The target was the galactitol utilization operon repressor of Enterobacteriaceae, or possibly one domain of it. The site was a largely helical surface, rich in arginine, with a few small hydrophobic patches.

Target sequence: MNSFERRNKIVDLINTQGSVLVMDLSNTFGISEVTIRADLRLLEEKGLVTRFHGGAAKPGSHLAEGDNQEVILEDRYQLASDPKKRIAQAGCGNG

Starting design, an 82-residue minibinder: PSFEQKVSEIAHAAVEYLVDAGYDLERMLNDDVLRAFVRDFILDDYRDGYDLGVSSAAEFNEMVEQTARKIKARLREILAAQ

Backbone model:
């Protein structure tokens, strides 16, 4: 299963179950938890999920709603202003 | 999992992420750029409860360097196949 197919299935699971856990996804796909967390990071950057500790849920989920409005705004702002991409774009290090 | 297994798993996940997120892979071959990305990638994973198993800054820096080396090798393969 390629990474695109895997991420599509993760979104399907979230849409049908409301949330997913990294451990369960790792067992389901037979891959490392690091890979699952990277998938969830990418999906969150695209606005398709909201990560929480150990898993992810539908965007704007009540699972983290106490801080979600501020967290969601910060995530969107951070994605648009991601220092990693600015560093890669500039290509300039001190050295 | 051993230090090398963690490095291998992190490197594999990072390569897929870089490709799928649309990063400029040729620019990522720059050592300073790649090191900064790898540090951020590992630290994001650690905050989600991933156990890095490192006990010192030196050990963490070694993980970053070894992970970057594996990523760089893999990106070169991908770019050569294009």
């Amino acid at each position: 299963m390629n990474s695109f197919e895997r991420r599509n299935k993760i979104v399907d699971l979230i849409n049908t179950q409301g949330s997913v856990l990294v451990m369960d996804l790792s067992n389901t796909f037979g891959i490392s938890e690091v890979t699952i967390r990277a998938d969830l990071r990418l999906l969150e950057e695209k606005g398709l999920v909201t990560r929480f500790h150990g898993g992810a849920a539908k965007p704007g989920s009540h699972l983290a709603e106490g801080d979600n409005q501020e967290v969601i705004l910060e995530d969107r702002y951070q994605l648009a202003s991601d220092p990693k991409k600015r560093i890669a774009q500039a290509g300039c290090g001190n050295g | 999992p051993s230090f090398e297994q963690k490095v291998s798993e992190i490197a594999h996940a990072a390569v897929e992420y870089l490709v799928d997120a649309g990063y400029d892979l040729e620019r990522m071959l720059n050592d300073d750029v790649l090191r900064a990305f790898v540090r951020d990638f590992i630290l994001d994973d650690y905050r989600d409860g991933y156990d890095l198993g490192v006990s010192s800054a030196a050990e963490f820096n070694e993980m970053v360097e070894q992970t970057a080396r594996k990523i760089k090798a893999r990106l070169r393969e991908i770019l050569a196949a294009q």

Binder helices 1 and 3 lay against the target helix bearing V34, R37, A38 and R41, and also reached target R6, R7 and R51. All structures and binding effects here were computed, and only experiments could confirm them.

The first variant, A13E, replaced a helix 1 alanine resting against target V34 and T35. It was predicted to be strongly deleterious relative to the start. No reliable binding geometry emerged, perhaps because a long, charged side chain did not fit this close contact.

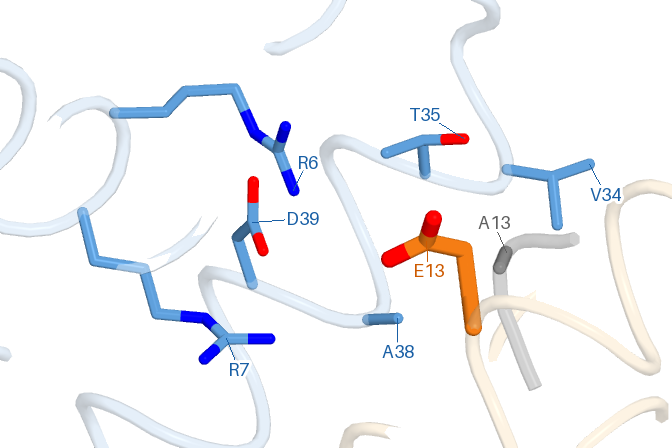
A13E is shown with the old side chain in gray, the new one in orange, and target residues including V34, T35, A38 and D39 in blue. The close-ups each come from a single predicted structure, whose polar contacts are dashed; the text follows the consensus of the predictions, so the two can differ.

D40M changed a helix 3 aspartate that formed a salt bridge with target R41. The modelled interaction became much weaker. The binder shifted and methionine only grazed R41, suggesting that a neutral chain could not replace the charge pair.

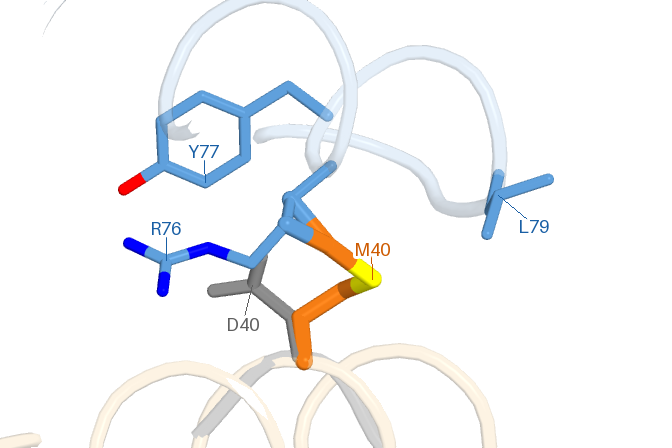
D40M is shown near target R76, Y77 and L79, with the old binder superimposed on the new pose.

E9K reversed the charge of a helix 1 residue touching target S32. This variant underperformed badly in silico. In the altered pose, lysine merely brushed target S32 and V34, and binder I10 lost its contact with V34. Added positive charge may have suited this arginine-rich surface poorly.

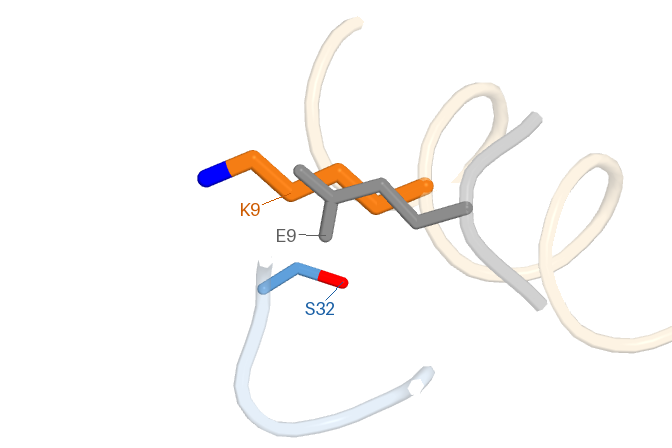
E9K is shown beside target S32.

F41Y added a hydroxyl to the helix 3 ring that sat against target A38. It was predicted to be very harmful. The binder moved, placing the tyrosine against target R41, while binder Y17 lost its hydrogen bond to that arginine and binder D45 its salt bridge to target R37. The nonpolar contact probably could not accommodate a hydroxyl.

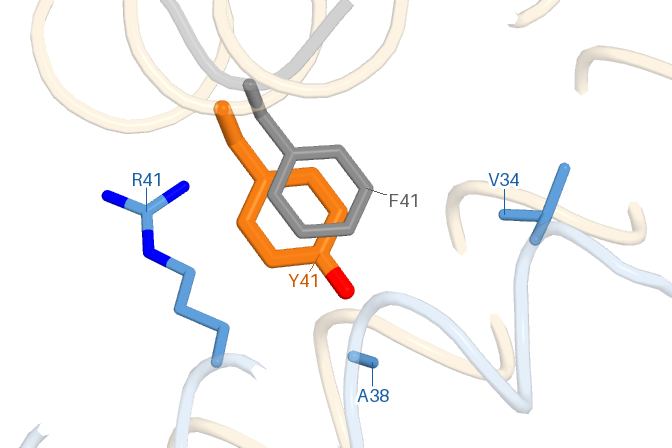
F41Y is shown with target V34, A38 and R41.

A13G removed the methyl group that met target V34 and T35. The modelled interaction weakened greatly, and the binder could not be placed with confidence. Glycine likely sacrificed both packing and helix stability.

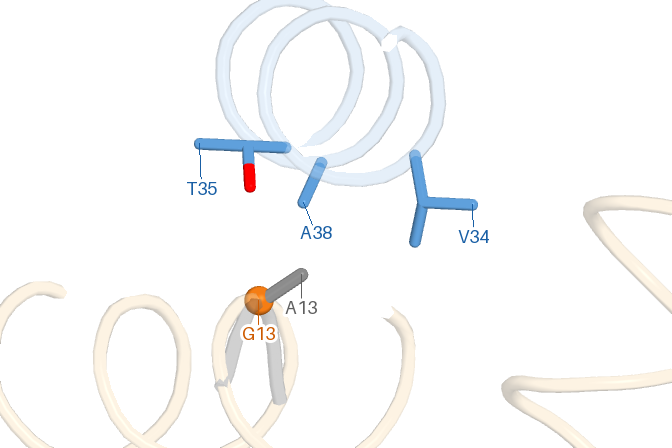
A13G is shown on the earlier design's pose, near target V34, T35 and A38.

Y50F took the hydroxyl from a loop tyrosine lying against target R37. The mutation was predicted to be beneficial and was carried forward in the best design so far. The pose changed and left F50 without a consistent target partner, so the contacts did not explain the gain.

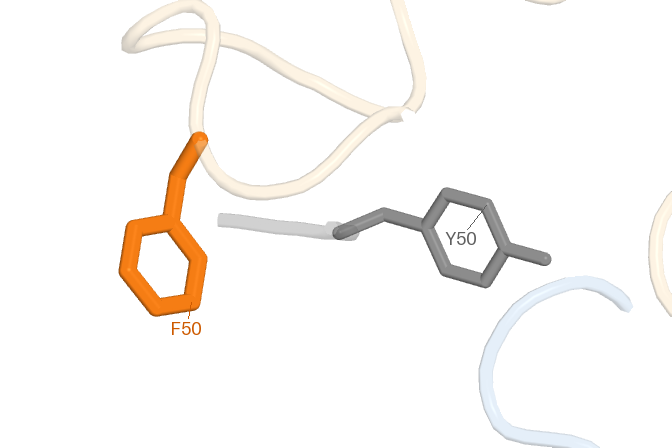
Y50F is shown with the old binder overlaid on the new pose and no target residue close enough to draw.

L43R put a positive charge on helix 3, where leucine had only skimmed target L73. It underperformed the Y50F design in silico. Arginine found no lasting contact, and as the binder shifted, its D44 stopped packing against target R41. The new charge may have disturbed the neighboring acidic residues.

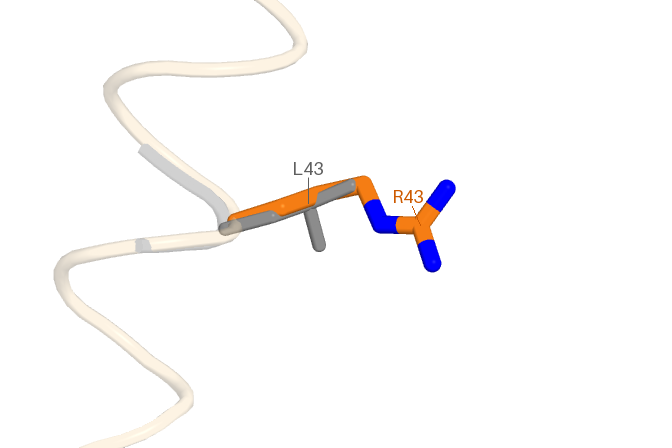
L43R is shown with the old binder fitted to the new pose and no target residue within drawing range.

R47S shortened a helix 3 side chain that leaned on target Q69. The change was predicted to be highly deleterious. The repositioned binder gained a backbone-mediated hydrogen bond between its S47 and target H53, but its D44 no longer packed against target R41. The new bond apparently could not offset the lost packing.

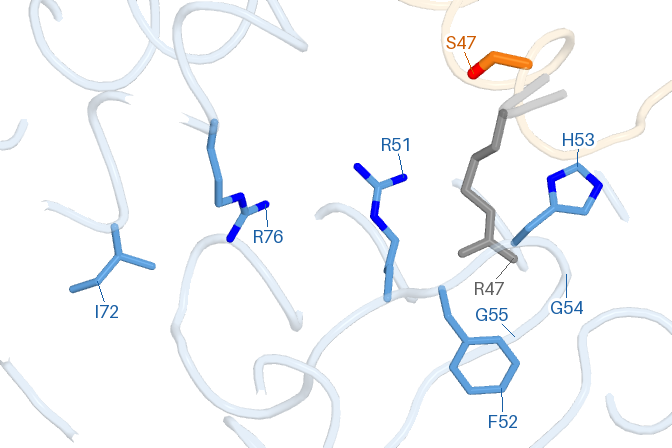
R47S is shown with target R51 through G55, I72 and R76.

D45L replaced a helix 3 aspartate that touched target V34 and R37 and formed a salt bridge with the latter. The modelled interaction got stronger, making Y50F/D45L the best design so far. Leucine kept both packing contacts. In the adjusted pose, binder D48 gained a salt bridge and a backbone hydrogen bond with R37, and binder F50 reached V34, although binder A13 left target T35. Leucine probably suited the valine and the arginine's aliphatic stem, while D48 took over the charge pairing.

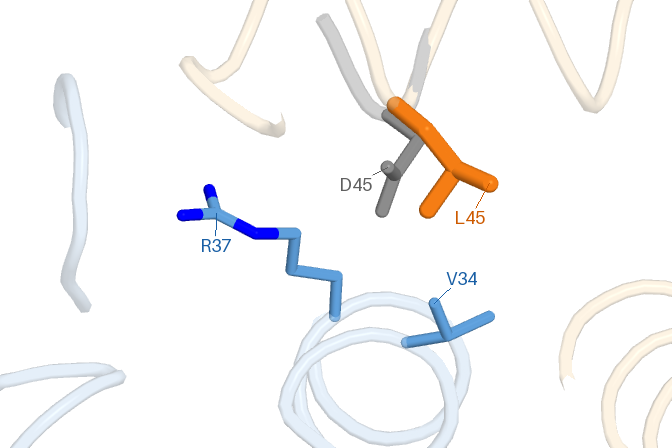
D45L is shown against target V34 and R37.

D48A removed the carboxylate now paired with target R37. It was predicted to be harmful. The binder moved, with alanine keeping the backbone hydrogen bond to R37 and adding one to the backbone of target G54, while binder E9 met target V34. The missing salt bridge likely outweighed these additions.

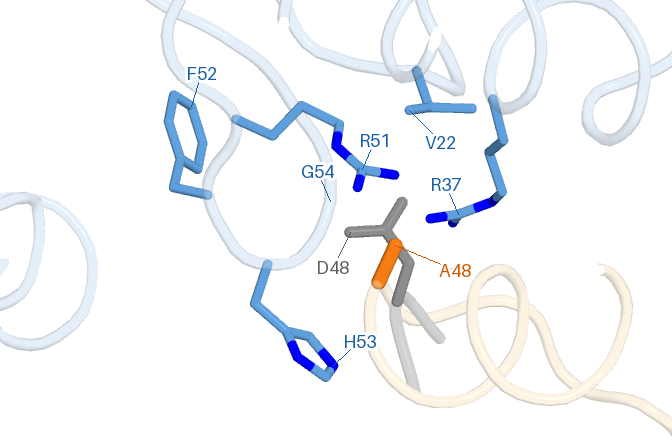
D48A is shown among target V22, R37 and R51 through G54.

E16N substituted a shorter, neutral residue for the helix 1 glutamate bridging to target R6. The modelled interaction got weaker. Asparagine made no persistent contact, and the shifted binder lost the contact between its E9 and target S32. Charge, reach or both seemed to matter here.

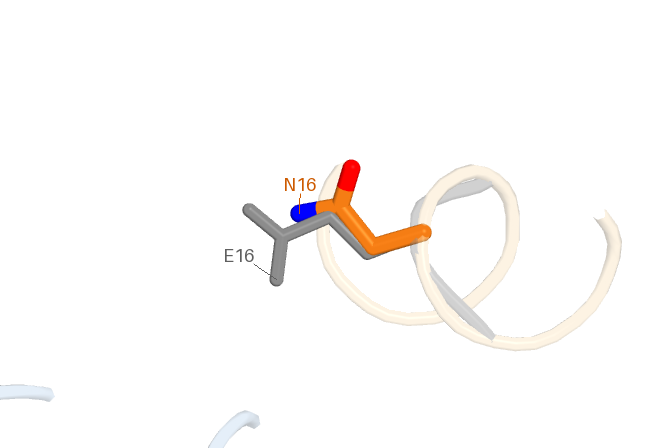
E16N is shown with the old binder aligned to the new pose and no target residue near enough to include.

L45M exchanged the leucine on target V34 and R37 for a more flexible hydrophobic residue. It was predicted to be roughly neutral, and leucine was retained. Methionine touched the same partners in a changed pose. Binder E16 gained contact with target S3, and binder D48 traded its backbone hydrogen bond to R37 for packing. Either nonpolar chain appeared adequate.

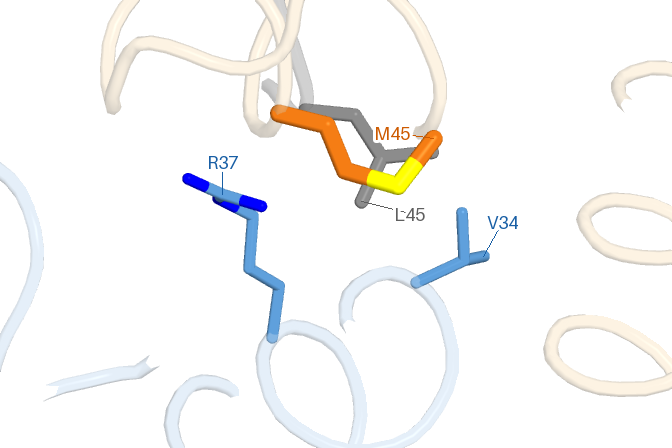
L45M is shown next to target V34 and R37.

D44T altered a helix 3 aspartate that lay against target R41 and formed salt bridges with both R41 and R51. The variant underperformed Y50F/D45L by a wide margin in silico. Threonine offered only a hydrogen bond to R41. As the pose changed, binder D48 switched its salt bridge from target R37 to R51, and binder F50 met target E33. A hydroxyl was probably a poor substitute for a charge shared between arginines.

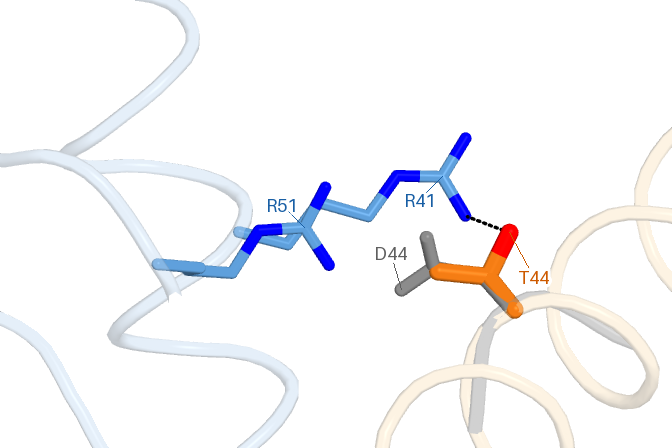
D44T is shown with target R41 and R51, the old binder overlaid on the new pose.

D40E lengthened the acid paired with target R41. This was predicted to be harmless but no real help, so aspartate stayed. The salt bridge survived a shift in pose, and binder E9 picked up target V34. Taken with D40M, this suggested that charge mattered more than length.

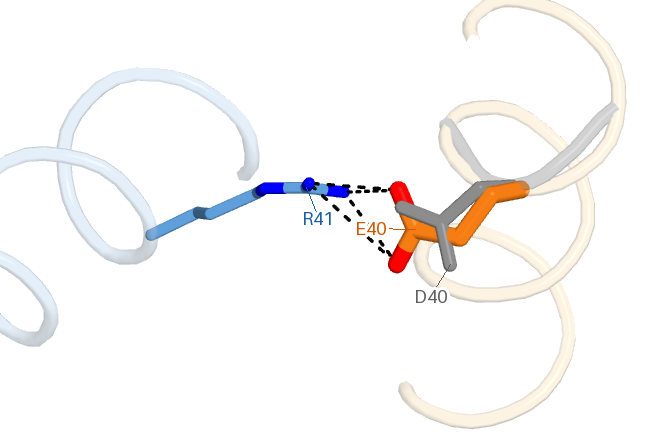
D40E is shown beside target R41, with the old binder fitted to the new pose.

A13E was then tried on Y50F/D45L, where the alanine touched only target V34. The modelled interaction became far weaker. Glutamate contacted target V34 and T35 and hydrogen-bonded to T35, and binder F50 reached target E33. However, the displaced binder lost its E9 contact with target S32, its E16 salt bridge to target R6 and its Y17 packing against target E45. Making room for glutamate seemed to disrupt much of helix 1's fit.

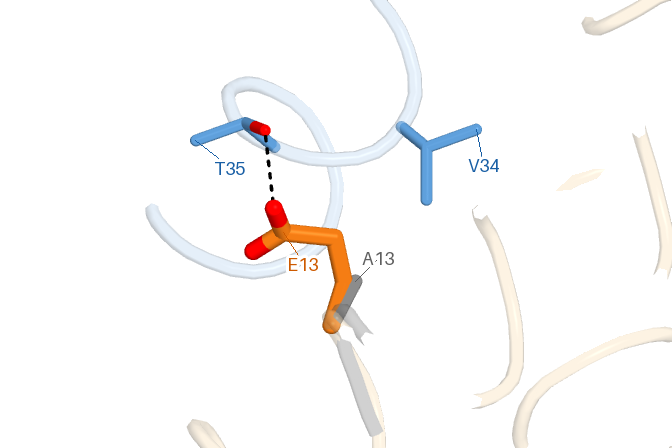
A13E is shown at target V34 and T35, with the old binder superimposed on the new pose.

Y17F changed a helix 1 tyrosine that lay against target R41, L42 and E45 and hydrogen-bonded to R41 and E45. It was predicted to be about neutral and was not kept. The pose shifted, and phenylalanine retained only the packing with R41 and L42, implying that the hydroxyl added little overall.

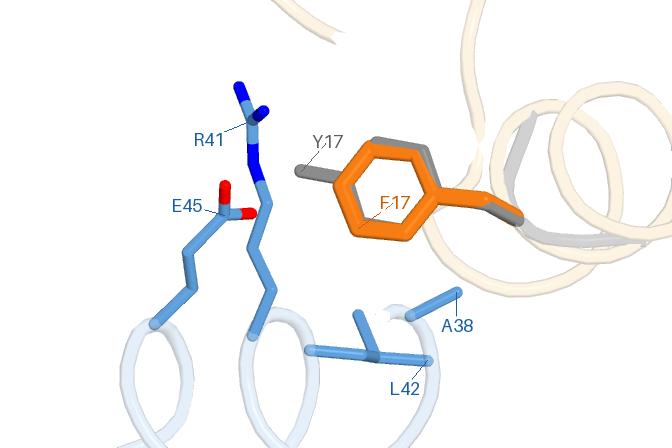
Y17F is shown with target A38, R41, L42 and E45, the old binder aligned to the new pose.

D20Y replaced a helix 1 aspartate that hydrogen-bonded to target S3, touched target F4 and R7, and formed a salt bridge with R7. It was predicted to be severely deleterious. The binder moved, and tyrosine settled against target R7, L42 and K46, while binder Y23 met target A88. That packing presumably could not repay the lost polar bonds.

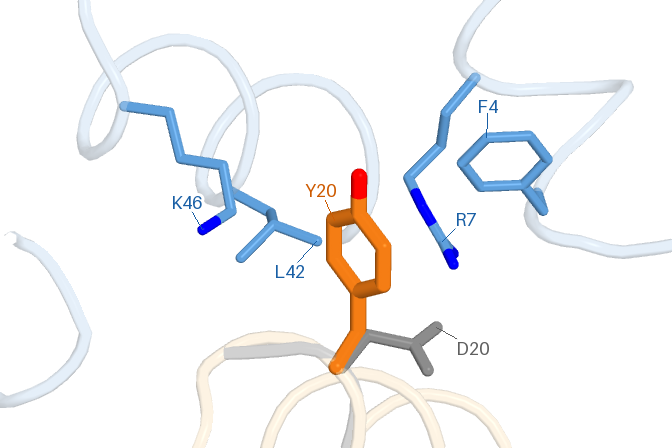
D20Y is shown with target F4, R7, L42 and K46, the old binder overlaid on the new pose.

The best design overall was Y50F/D45L, which far outperformed the start in silico and had a confidently predicted interface.

Final sequence: PSFEQKVSEIAHAAVEYLVDAGYDLERMLNDDVLRAFVRDFILDLYRDGFDLGVSSAAEFNEMVEQTARKIKARLREILAAQ

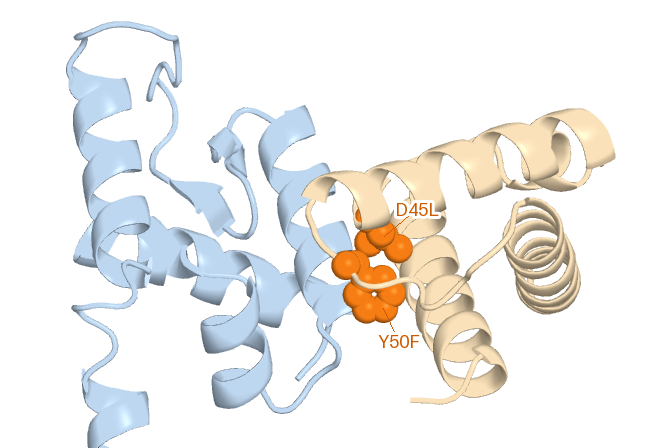
The final complex is shown with the target in pale blue, the binder in pale orange, and the side chains from Y50F/D45L as orange spheres.

The predictions favored a close-fitting nonpolar center bordered by acids facing the target's arginines. Binder E16 paired with target R6, D20 with R7, D40 with R41, D44 with R41 and R51, and D48 with R37. Every neutral replacement tried at these positions was predicted to be harmful, whereas glutamate served at position 40. In the center, binder I10 and A13 met target V34, binder F41 met target A38, and either tyrosine or phenylalanine at position 17 covered target R41 and L42. Against target V34 and R37, the models favored leucine or methionine at binder position 45, alongside phenylalanine at 50.

The predictions argued against glycine or glutamate at binder position 13, tyrosine at 41, positive charge at 9 or 43, and serine in place of R47. New hydrogen bonds or packing did not appear to compensate when an arginine lost its acidic partner.